Biochemist: An arginine on a helix of the target, the sulfur carrier protein ThiS, faces the heavy-chain CDR-H3 loop of an antibody Fv.

The target sequence is MNISVNGRPARVDPGTALDALVRTLTAAPSGVAAAVNETVVPRTRWAATTLAEGDRVEVLTAVQGG

The starting Fv is VH: QVQLVQSGAEVKKPGSSVKVSCKASGGSLDIYLVSWVRQAPGQGLEWMGWIRPFLGKTNYAQKFQGRVIITADESSNTAYMELNSLKSEDTAVYYCAKGPVNPGYDDGGDNSYGREIWGQGTMVTVSS VL: DIVLTQTPLSLPVSLGDQASISCRSSQSLLDSNGNTFLHWYLQKPGQSPKLLIYKVSNRASGVPDRFSGSGSGTDFTLKISRVEAEDLGVYFCSQVTQHYPWTFGAGTKLELK

Backbone model:
Amino acid sequence: MNISVNGRPARVDPGTALDALVRTLTAAPSGVAAAVNETVVPRTRWAATTLAEGDRVEVLTAVQGG
Amino acid sequence: QVQLVQSGAEVKKPGSSVKVSCKASGGSLDIYLVSWVRQAPGQGLEWMGWIRPFLGKTNYAQKFQGRVIITADESSNTAYMELNSLKSEDTAVYYCAKGPVNPGYDDGGDNSYGREIWGQGTMVTVSS
Amino acid sequence: DIVLTQTPLSLPVSLGDQASISCRSSQSLLDSNGNTFLHWYLQKPGQSPKLLIYKVSNRASGVPDRFSGSGSGTDFTLKISRVEAEDLGVYFCSQVTQHYPWTFGAGTKLELK
């Protein structure tokens, strides 16, 4: 299943939830925001948010400049 | 179904190197942790190291530091383990395993542990 | 290194028996976040290891409910409520903690008597 993460192509297993992807990128316990297709997903819903083919995921930490 | 298919058995001389491949099908290695574990004949399991392919991070057991190189190629969906300066005691079956996305830490909902899968193993025999 | 000691090393059973396997750690596996990364694997003859139980008591995908895990700290137990022929093989415990290297027990062979 093909998605993008912060503009970078990535392949994930079918049925992968957003929380697995976020945990790959950061171990930070807080200060992490995630969005799928420009829609912010609250932390409490990451494990229930199943990714689909072509999803665009953005993961940001509170210390990222910008 | 996700499967890990490893390269075939190898017979090596002491002092040489081996590079074992581990290709994922039906799934991806990219965001997952890939571990390498070996099992000497009639013995238990010994962890060698892991790679987190998307991040390009590795961690090697101290015993193998300096002899092992674990890599991944995202385009071919394949991980590799290279073991250098082979000795007779390196004779073993070598396994790759696809496991958790973030090992050994805050896991309040990480389902990747419950979906760990192993390759079929690669026998490496080191003899003079 | 964390040493995991399994007992017994060999466990002869009849089909339908209850089986119990112990794994004792040389130090507590309870981490600073309250997690205990102690896992159980089954290796059937001629096969690679397969995950059965993760984090002490959670069954992996597709693992029957006759398998259960328990324990805390340094003492852990895997139980099989009624052994079936497909359960025969070698069982390993492992620890995946912040204390590298990750280690395995020596194994317990579940075999027909």

Structural biologist: That is Arg23, numbering sequentially along each chain rather than by an antibody scheme. The site also includes a strand running from Arg8 to Val12. All structures and binding outcomes here are computer predictions, not measurements.

Biochemist: What does heavy-chain Asp30Glu do?

Structural biologist: Asp30 forms a salt bridge with target Arg11 and hydrogen-bonds to its backbone. The mutation is predicted to be tolerated, without gain. Glutamate keeps the hydrogen bond and trades the bridge for packing on target Ala10, perhaps an even exchange. Asp30 stays.

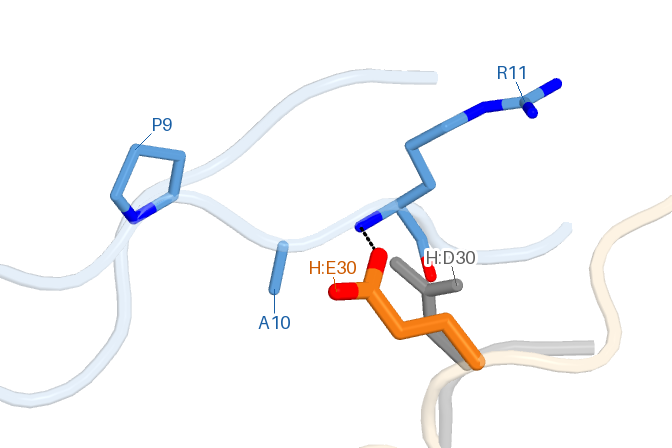
Heavy-chain Asp30Glu near target Ala10 and Arg11, with the old side chain gray, the new one orange and target residues blue. Each close-up shows one of several predicted models, with close polar atoms joined by dashes; the text follows the consensus of the predictions, so the two can differ.

Biochemist: And heavy-chain Gly27Leu, in CDR-H1?

Structural biologist: Gly27 only grazes target Asp13. Predicted affinity is lower with leucine, and no reliable pose emerges. The loop may need glycine's small size or flexibility.

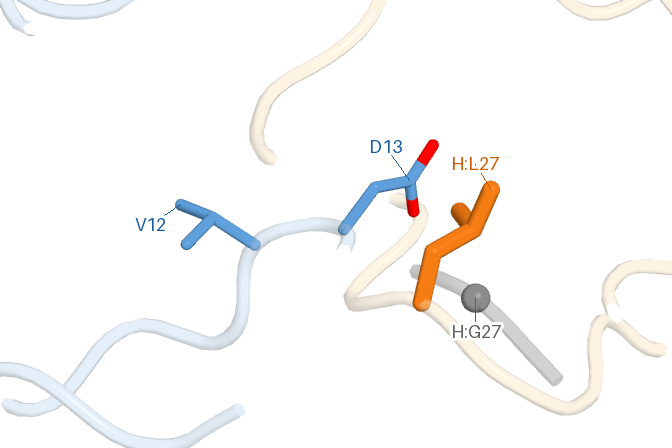
Heavy-chain Gly27Leu, overlaid on the earlier pose, near target Val12 and Asp13.

Biochemist: What about heavy-chain Arg52Lys, in CDR-H2?

Structural biologist: Arg52 hydrogen-bonds to the backbone of target Thr24. Lysine is predicted to strengthen binding, making this the running best. It hardly reaches Thr24, and heavy-chain Ile31 stops packing there, so the contacts don't explain the gain.

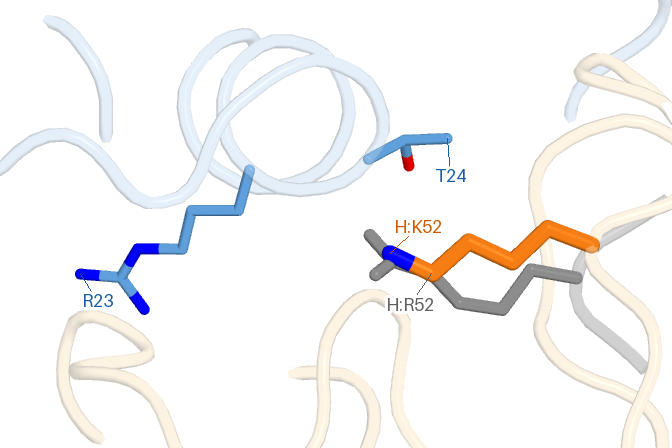
Heavy-chain Arg52Lys beside target Arg23 and Thr24.

Biochemist: How does heavy-chain Phe54Gln fare?

Structural biologist: Phe54 rests against target Val5, Arg8, Ala10 and Leu25, with its backbone hydrogen-bonded to Arg8. Glutamine is expected to reduce affinity sharply. The pose is uncertain, but a polar amide probably suits this largely greasy patch less than a ring does.

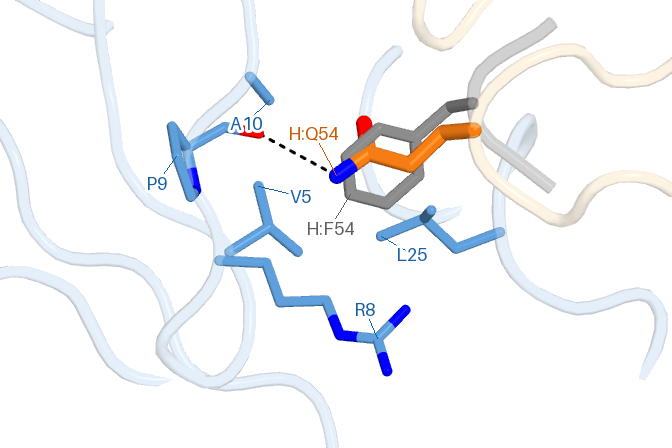
Heavy-chain Phe54Gln among target Val5, Arg8, Ala10 and Leu25.

Biochemist: And heavy-chain Asp107Leu?

Structural biologist: Asp107 makes a salt bridge with target Arg23. Predicted affinity is essentially unchanged, so aspartate stays. Leucine nestles against target Val22, Arg23 and Trp46, while heavy-chain Tyr105 gains contact with target Pro29. Nonpolar packing may offset the lost charge pair.

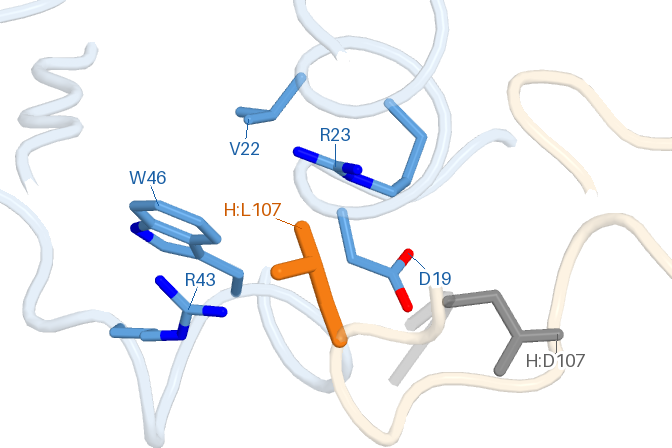
Heavy-chain Asp107Leu near target Val22, Arg23 and Trp46, with the old binder overlaid on the new pose.

Biochemist: What if heavy-chain Asp30Ile and Tyr105Leu come together?

Structural biologist: Asp30 pairs with target Arg11, while Tyr105 has no consistent partner. The combination is predicted to be very damaging and gives no dependable pose. Isoleucine cannot make aspartate's polar contacts, though neither mutation is isolated.

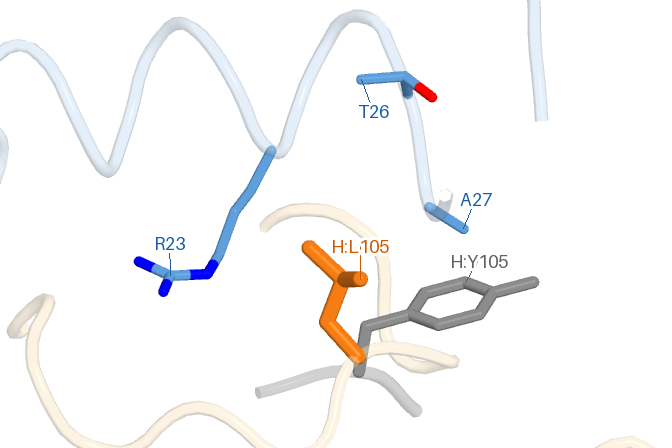
Heavy-chain Tyr105Leu near target Arg23, Thr26 and Ala27.

Biochemist: How about heavy-chain Tyr32His, Lys52Arg, Val101Pro and Tyr105His?

Structural biologist: Tyr32 hydrogen-bonds to target Thr16 and the Asp13 backbone. Lys52 and Val101 skim target Thr24 and Arg23 respectively, and Tyr105 lacks a steady contact. This candidate is predicted to weaken binding greatly. It undoes the favorable lysine, but without a trustworthy pose the cause is unresolved.

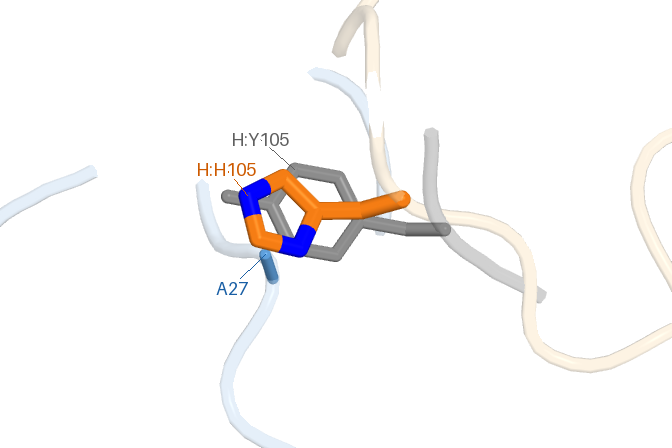
Heavy-chain Tyr105His near target Ala27.

Biochemist: What happens with heavy-chain Ser28Tyr?

Structural biologist: Ser28 touches target Arg11 and hydrogen-bonds to its backbone, while its own backbone bonds to target Asp13. Predicted affinity is much higher, and this becomes the running best. Tyrosine gives up the Arg11 hydrogen bond, keeps the Asp13 one and lies against Arg11 and Val12, probably burying more surface. Heavy-chain Tyr105 also meets target Pro29.

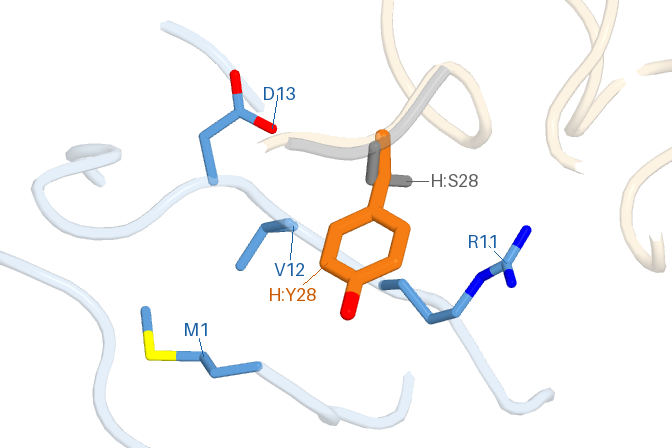
Heavy-chain Ser28Tyr beside target Met1, Arg11, Val12 and Asp13.

Biochemist: And heavy-chain Phe54Gln with Asp107Glu?

Structural biologist: Phe54 covers the patch around target Val5, and Asp107 now just brushes target Arg23 and Arg43. Together the mutations are expected to reduce affinity severely. Glu107 forms a salt bridge with Arg43, but Gln54 makes only glancing contact. Heavy-chain Leu55 leaves target Leu25, and heavy-chain Glu74 loses its bridge to target Arg8. Glutamine is the likely cause, given its effect alone.

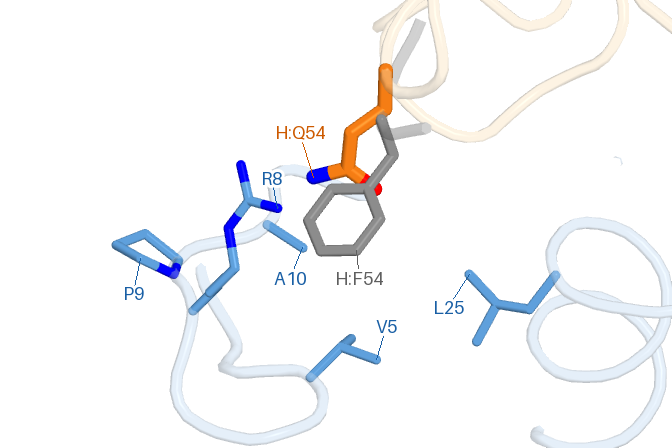
Heavy-chain Phe54Gln near target Val5, Arg8, Pro9 and Ala10.

Biochemist: What about heavy-chain Lys52Leu with Phe54Gln?

Structural biologist: In the running best, Lys52 hydrogen-bonds to the target's Thr24 backbone, and Phe54 sits on its usual patch. Predicted affinity is far lower, with no convincing pose. Losing the ring could account for that, so little is learned about leucine.

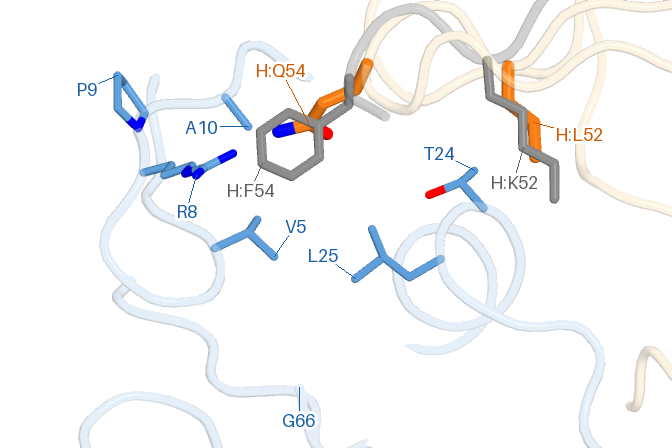
Heavy-chain Lys52Leu and Phe54Gln near target Val5, Arg8, Thr24 and Leu25.

Biochemist: And heavy-chain Asp107Glu alone?

Structural biologist: Asp107 lies at the edge of target Arg23 and Arg43. Glutamate is predicted to be neutral and is not kept. It finds no lasting partner, suggesting this position contributes little here.

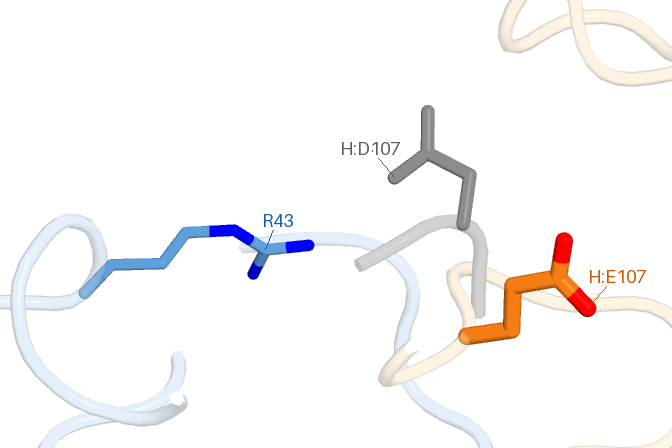
Heavy-chain Asp107Glu near target Arg43.

Biochemist: What does heavy-chain Asn102Arg do?

Structural biologist: Asn102 hydrogen-bonds to the backbones of target Arg23 and Thr26. Predicted affinity holds about level, so the running best stands. Arginine bonds to target Thr24 and the Ala20 and Arg23 backbones, but its positive charge near Arg23 may cancel any benefit.

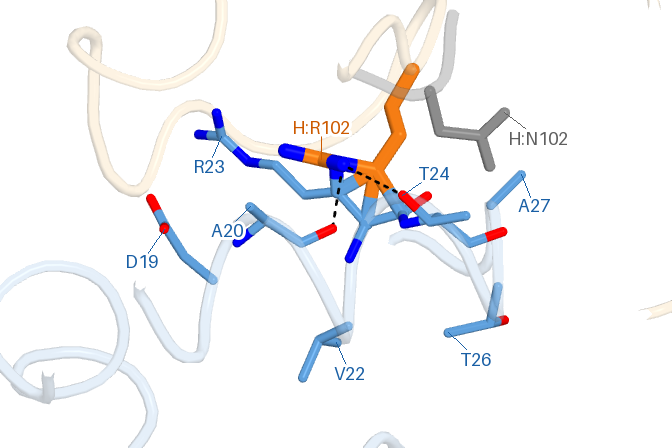
Heavy-chain Asn102Arg among target Ala20, Arg23, Thr24 and Thr26.

Biochemist: How does heavy-chain Phe54Gln fare alone, with Tyr28 present?

Structural biologist: Phe54 still spans target Val5, Arg8, Ala10 and Leu25. The mutation is predicted to be highly damaging again. Glutamine merely skims target Pro9, Ala10 and Thr24, and heavy-chain Tyr32, Leu55 and Glu74 lose contacts, suggesting the ring also steadies its surroundings.

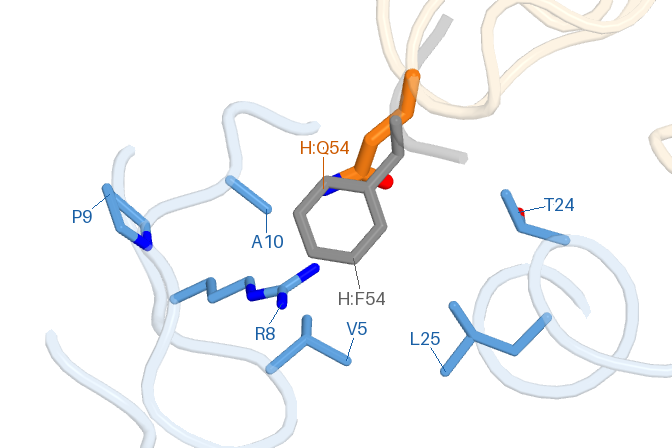
Heavy-chain Phe54Gln beside target Pro9, Ala10, Thr24 and Leu25.

Biochemist: What about heavy-chain Tyr28Thr, Tyr105His, Gly109Tyr and Asn111Phe?

Structural biologist: Tyr28 lies on target Arg11 and Val12, and Tyr105 on target Pro29. Gly109 and Asn111 lightly touch the target around Asp19 and Ala47. The set is predicted to weaken binding markedly, leaving no clear pose. Losing Tyr28 or crowding CDR-H3 could each contribute.

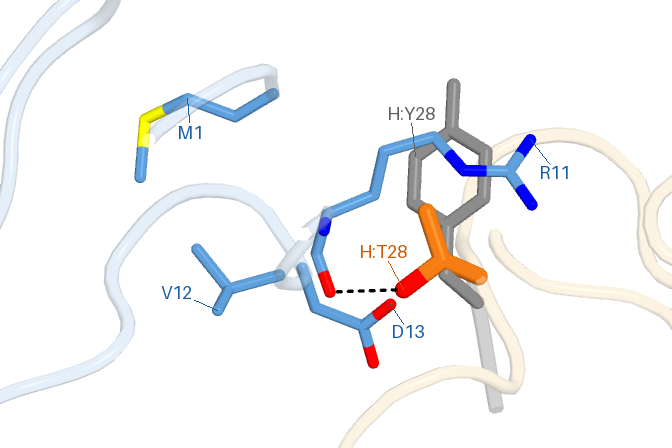
Heavy-chain Tyr28Thr near target Arg11, Val12 and Asp13.

Biochemist: And heavy-chain Tyr28Lys with Phe54Ala?

Structural biologist: Both rings rest on the target strand, Tyr28 at Arg11 and Val12, Phe54 at Arg8 and Ala10. Predicted affinity is much lower, and the pose is unreliable. Alanine presumably leaves a gap and lysine may repel Arg11, but their effects cannot be separated.

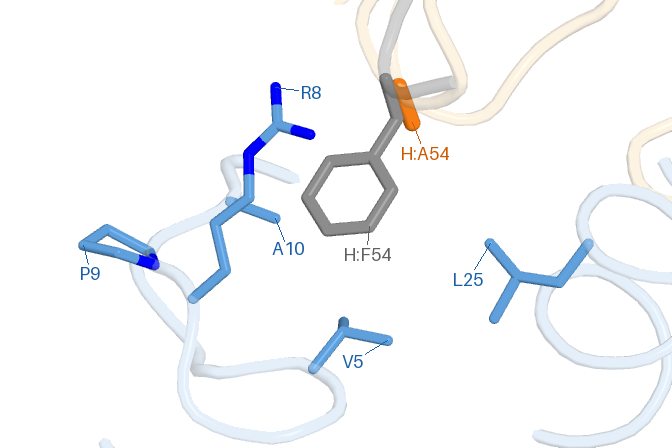
Heavy-chain Phe54Ala, overlaid on the earlier pose, near target Val5, Arg8, Ala10 and Leu25.

Biochemist: What happens with heavy-chain Tyr32Lys?

Structural biologist: Tyr32 packs against target Val12 and Asp13, hydrogen-bonding to Thr16 and the Asp13 backbone. Lysine is expected to reduce affinity substantially. It scarcely meets Asp13 despite their opposite charges, and heavy-chain Tyr105 leaves target Pro29. An unpaired charge may be costly here.

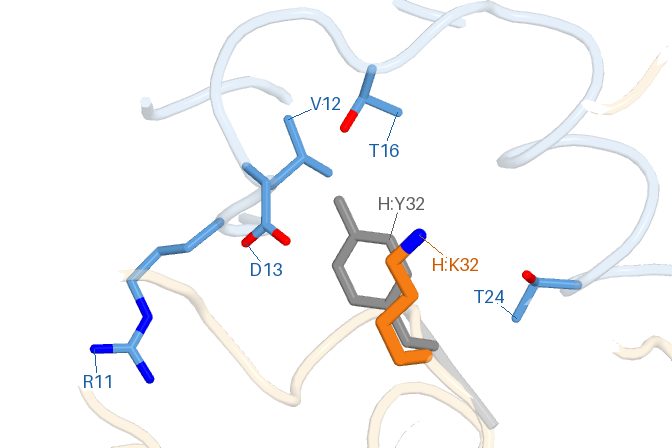
Heavy-chain Tyr32Lys near target Val12, Asp13 and Thr16.

Biochemist: How about heavy-chain Tyr32Val, Asn102Arg and Asp107Glu with light-chain Val96Ile?

Structural biologist: Tyr32 engages target Val12, Asp13 and Thr16, and Asn102 the target's Arg23 and Thr26 backbones. Asp107 is peripheral, and Val96 has no regular target contact. The combination is predicted to be advantageous and becomes the running best. The new side chains touch little, but heavy-chain Ile31 gains packing on target Val5 and Ala10 while losing its Thr24 hydrogen bond, and heavy-chain Asn111 settles on target Ala17. Repacking may explain the gain, though no single mutation can be credited. Tyr32 appears dispensable in this setting.

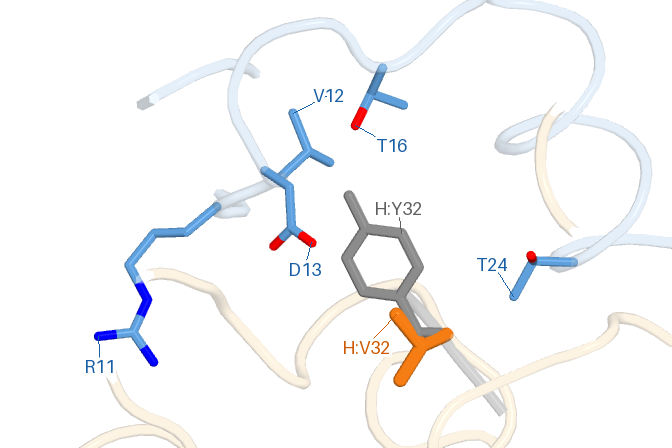
Heavy-chain Tyr32Val near target Val12, Asp13, Thr16 and Thr24.

Biochemist: And heavy-chain Lys52Leu with Tyr105Leu?

Structural biologist: Lys52 bonds to the target's Thr24 backbone, and Tyr105 now leans on target Arg23 and Ala27. The pair is expected to enhance affinity and is kept. Leu52 packs against Thr24. Leu105 fits among target Pro29, Val32 and Trp46, with its backbone bonded to Arg23. Heavy-chain Arg102 gains bonds to the target's Thr24 and Leu25 backbones, though Phe54 leaves Leu25. Better nonpolar fit is plausible, and the earlier setbacks with these leucines may reflect their companion mutations.

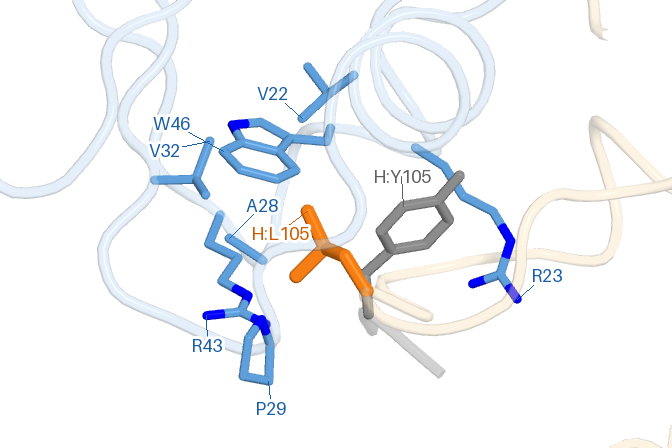
Heavy-chain Tyr105Leu among target Arg23, Pro29, Val32 and Trp46.

Biochemist: Which candidate is best overall?

Structural biologist: That one, with a confidently modelled interface and predicted affinity far above the start. It carries heavy-chain Ser28Tyr, Tyr32Val, Arg52Leu, Asn102Arg, Tyr105Leu and Asp107Glu, plus light-chain Val96Ile.

Its sequence is VH: QVQLVQSGAEVKKPGSSVKVSCKASGGYLDIVLVSWVRQAPGQGLEWMGWILPFLGKTNYAQKFQGRVIITADESSNTAYMELNSLKSEDTAVYYCAKGPVRPGLDEGGDNSYGREIWGQGTMVTVSS VL: DIVLTQTPLSLPVSLGDQASISCRSSQSLLDSNGNTFLHWYLQKPGQSPKLLIYKVSNRASGVPDRFSGSGSGTDFTLKISRVEAEDLGVYFCSQITQHYPWTFGAGTKLELK

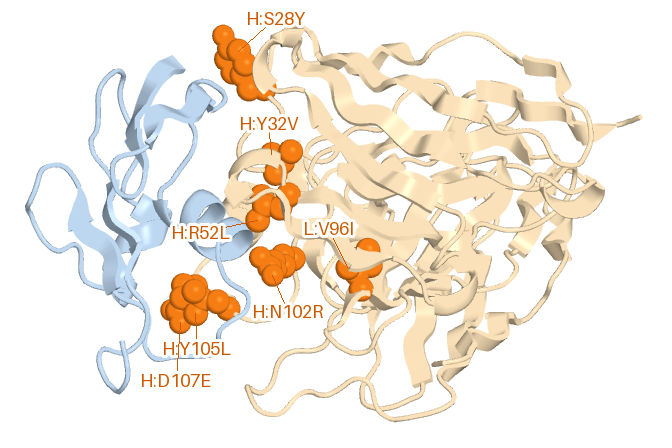
The final complex, with the target pale blue, the binder pale orange and side chains that differ from the start as orange spheres.

Biochemist: So what does ThiS want from a binder?

Structural biologist: The predictions most clearly favor aromatic rings at heavy-chain 28, over target Arg11 and Val12, and at 54, over target Val5, Arg8 and Ala10, with nonpolar Ile31 also packing along that strand. As a pair, they favor heavy-chain leucines at 52, against target Thr24, and 105, against target Pro29, Val32 and Trp46.

Opposite charges complete the modelled interface: heavy-chain Asp30, Lys98, Asp106 and Glu107 meet target Arg11, Asp13, Arg23 and Arg43 respectively. Position 30 accepts either acid, and 107 even tolerates leucine. On the heavy chain, the predictions argue against leucine at 27, lysine at 32 and, most consistently, giving up the ring at 54.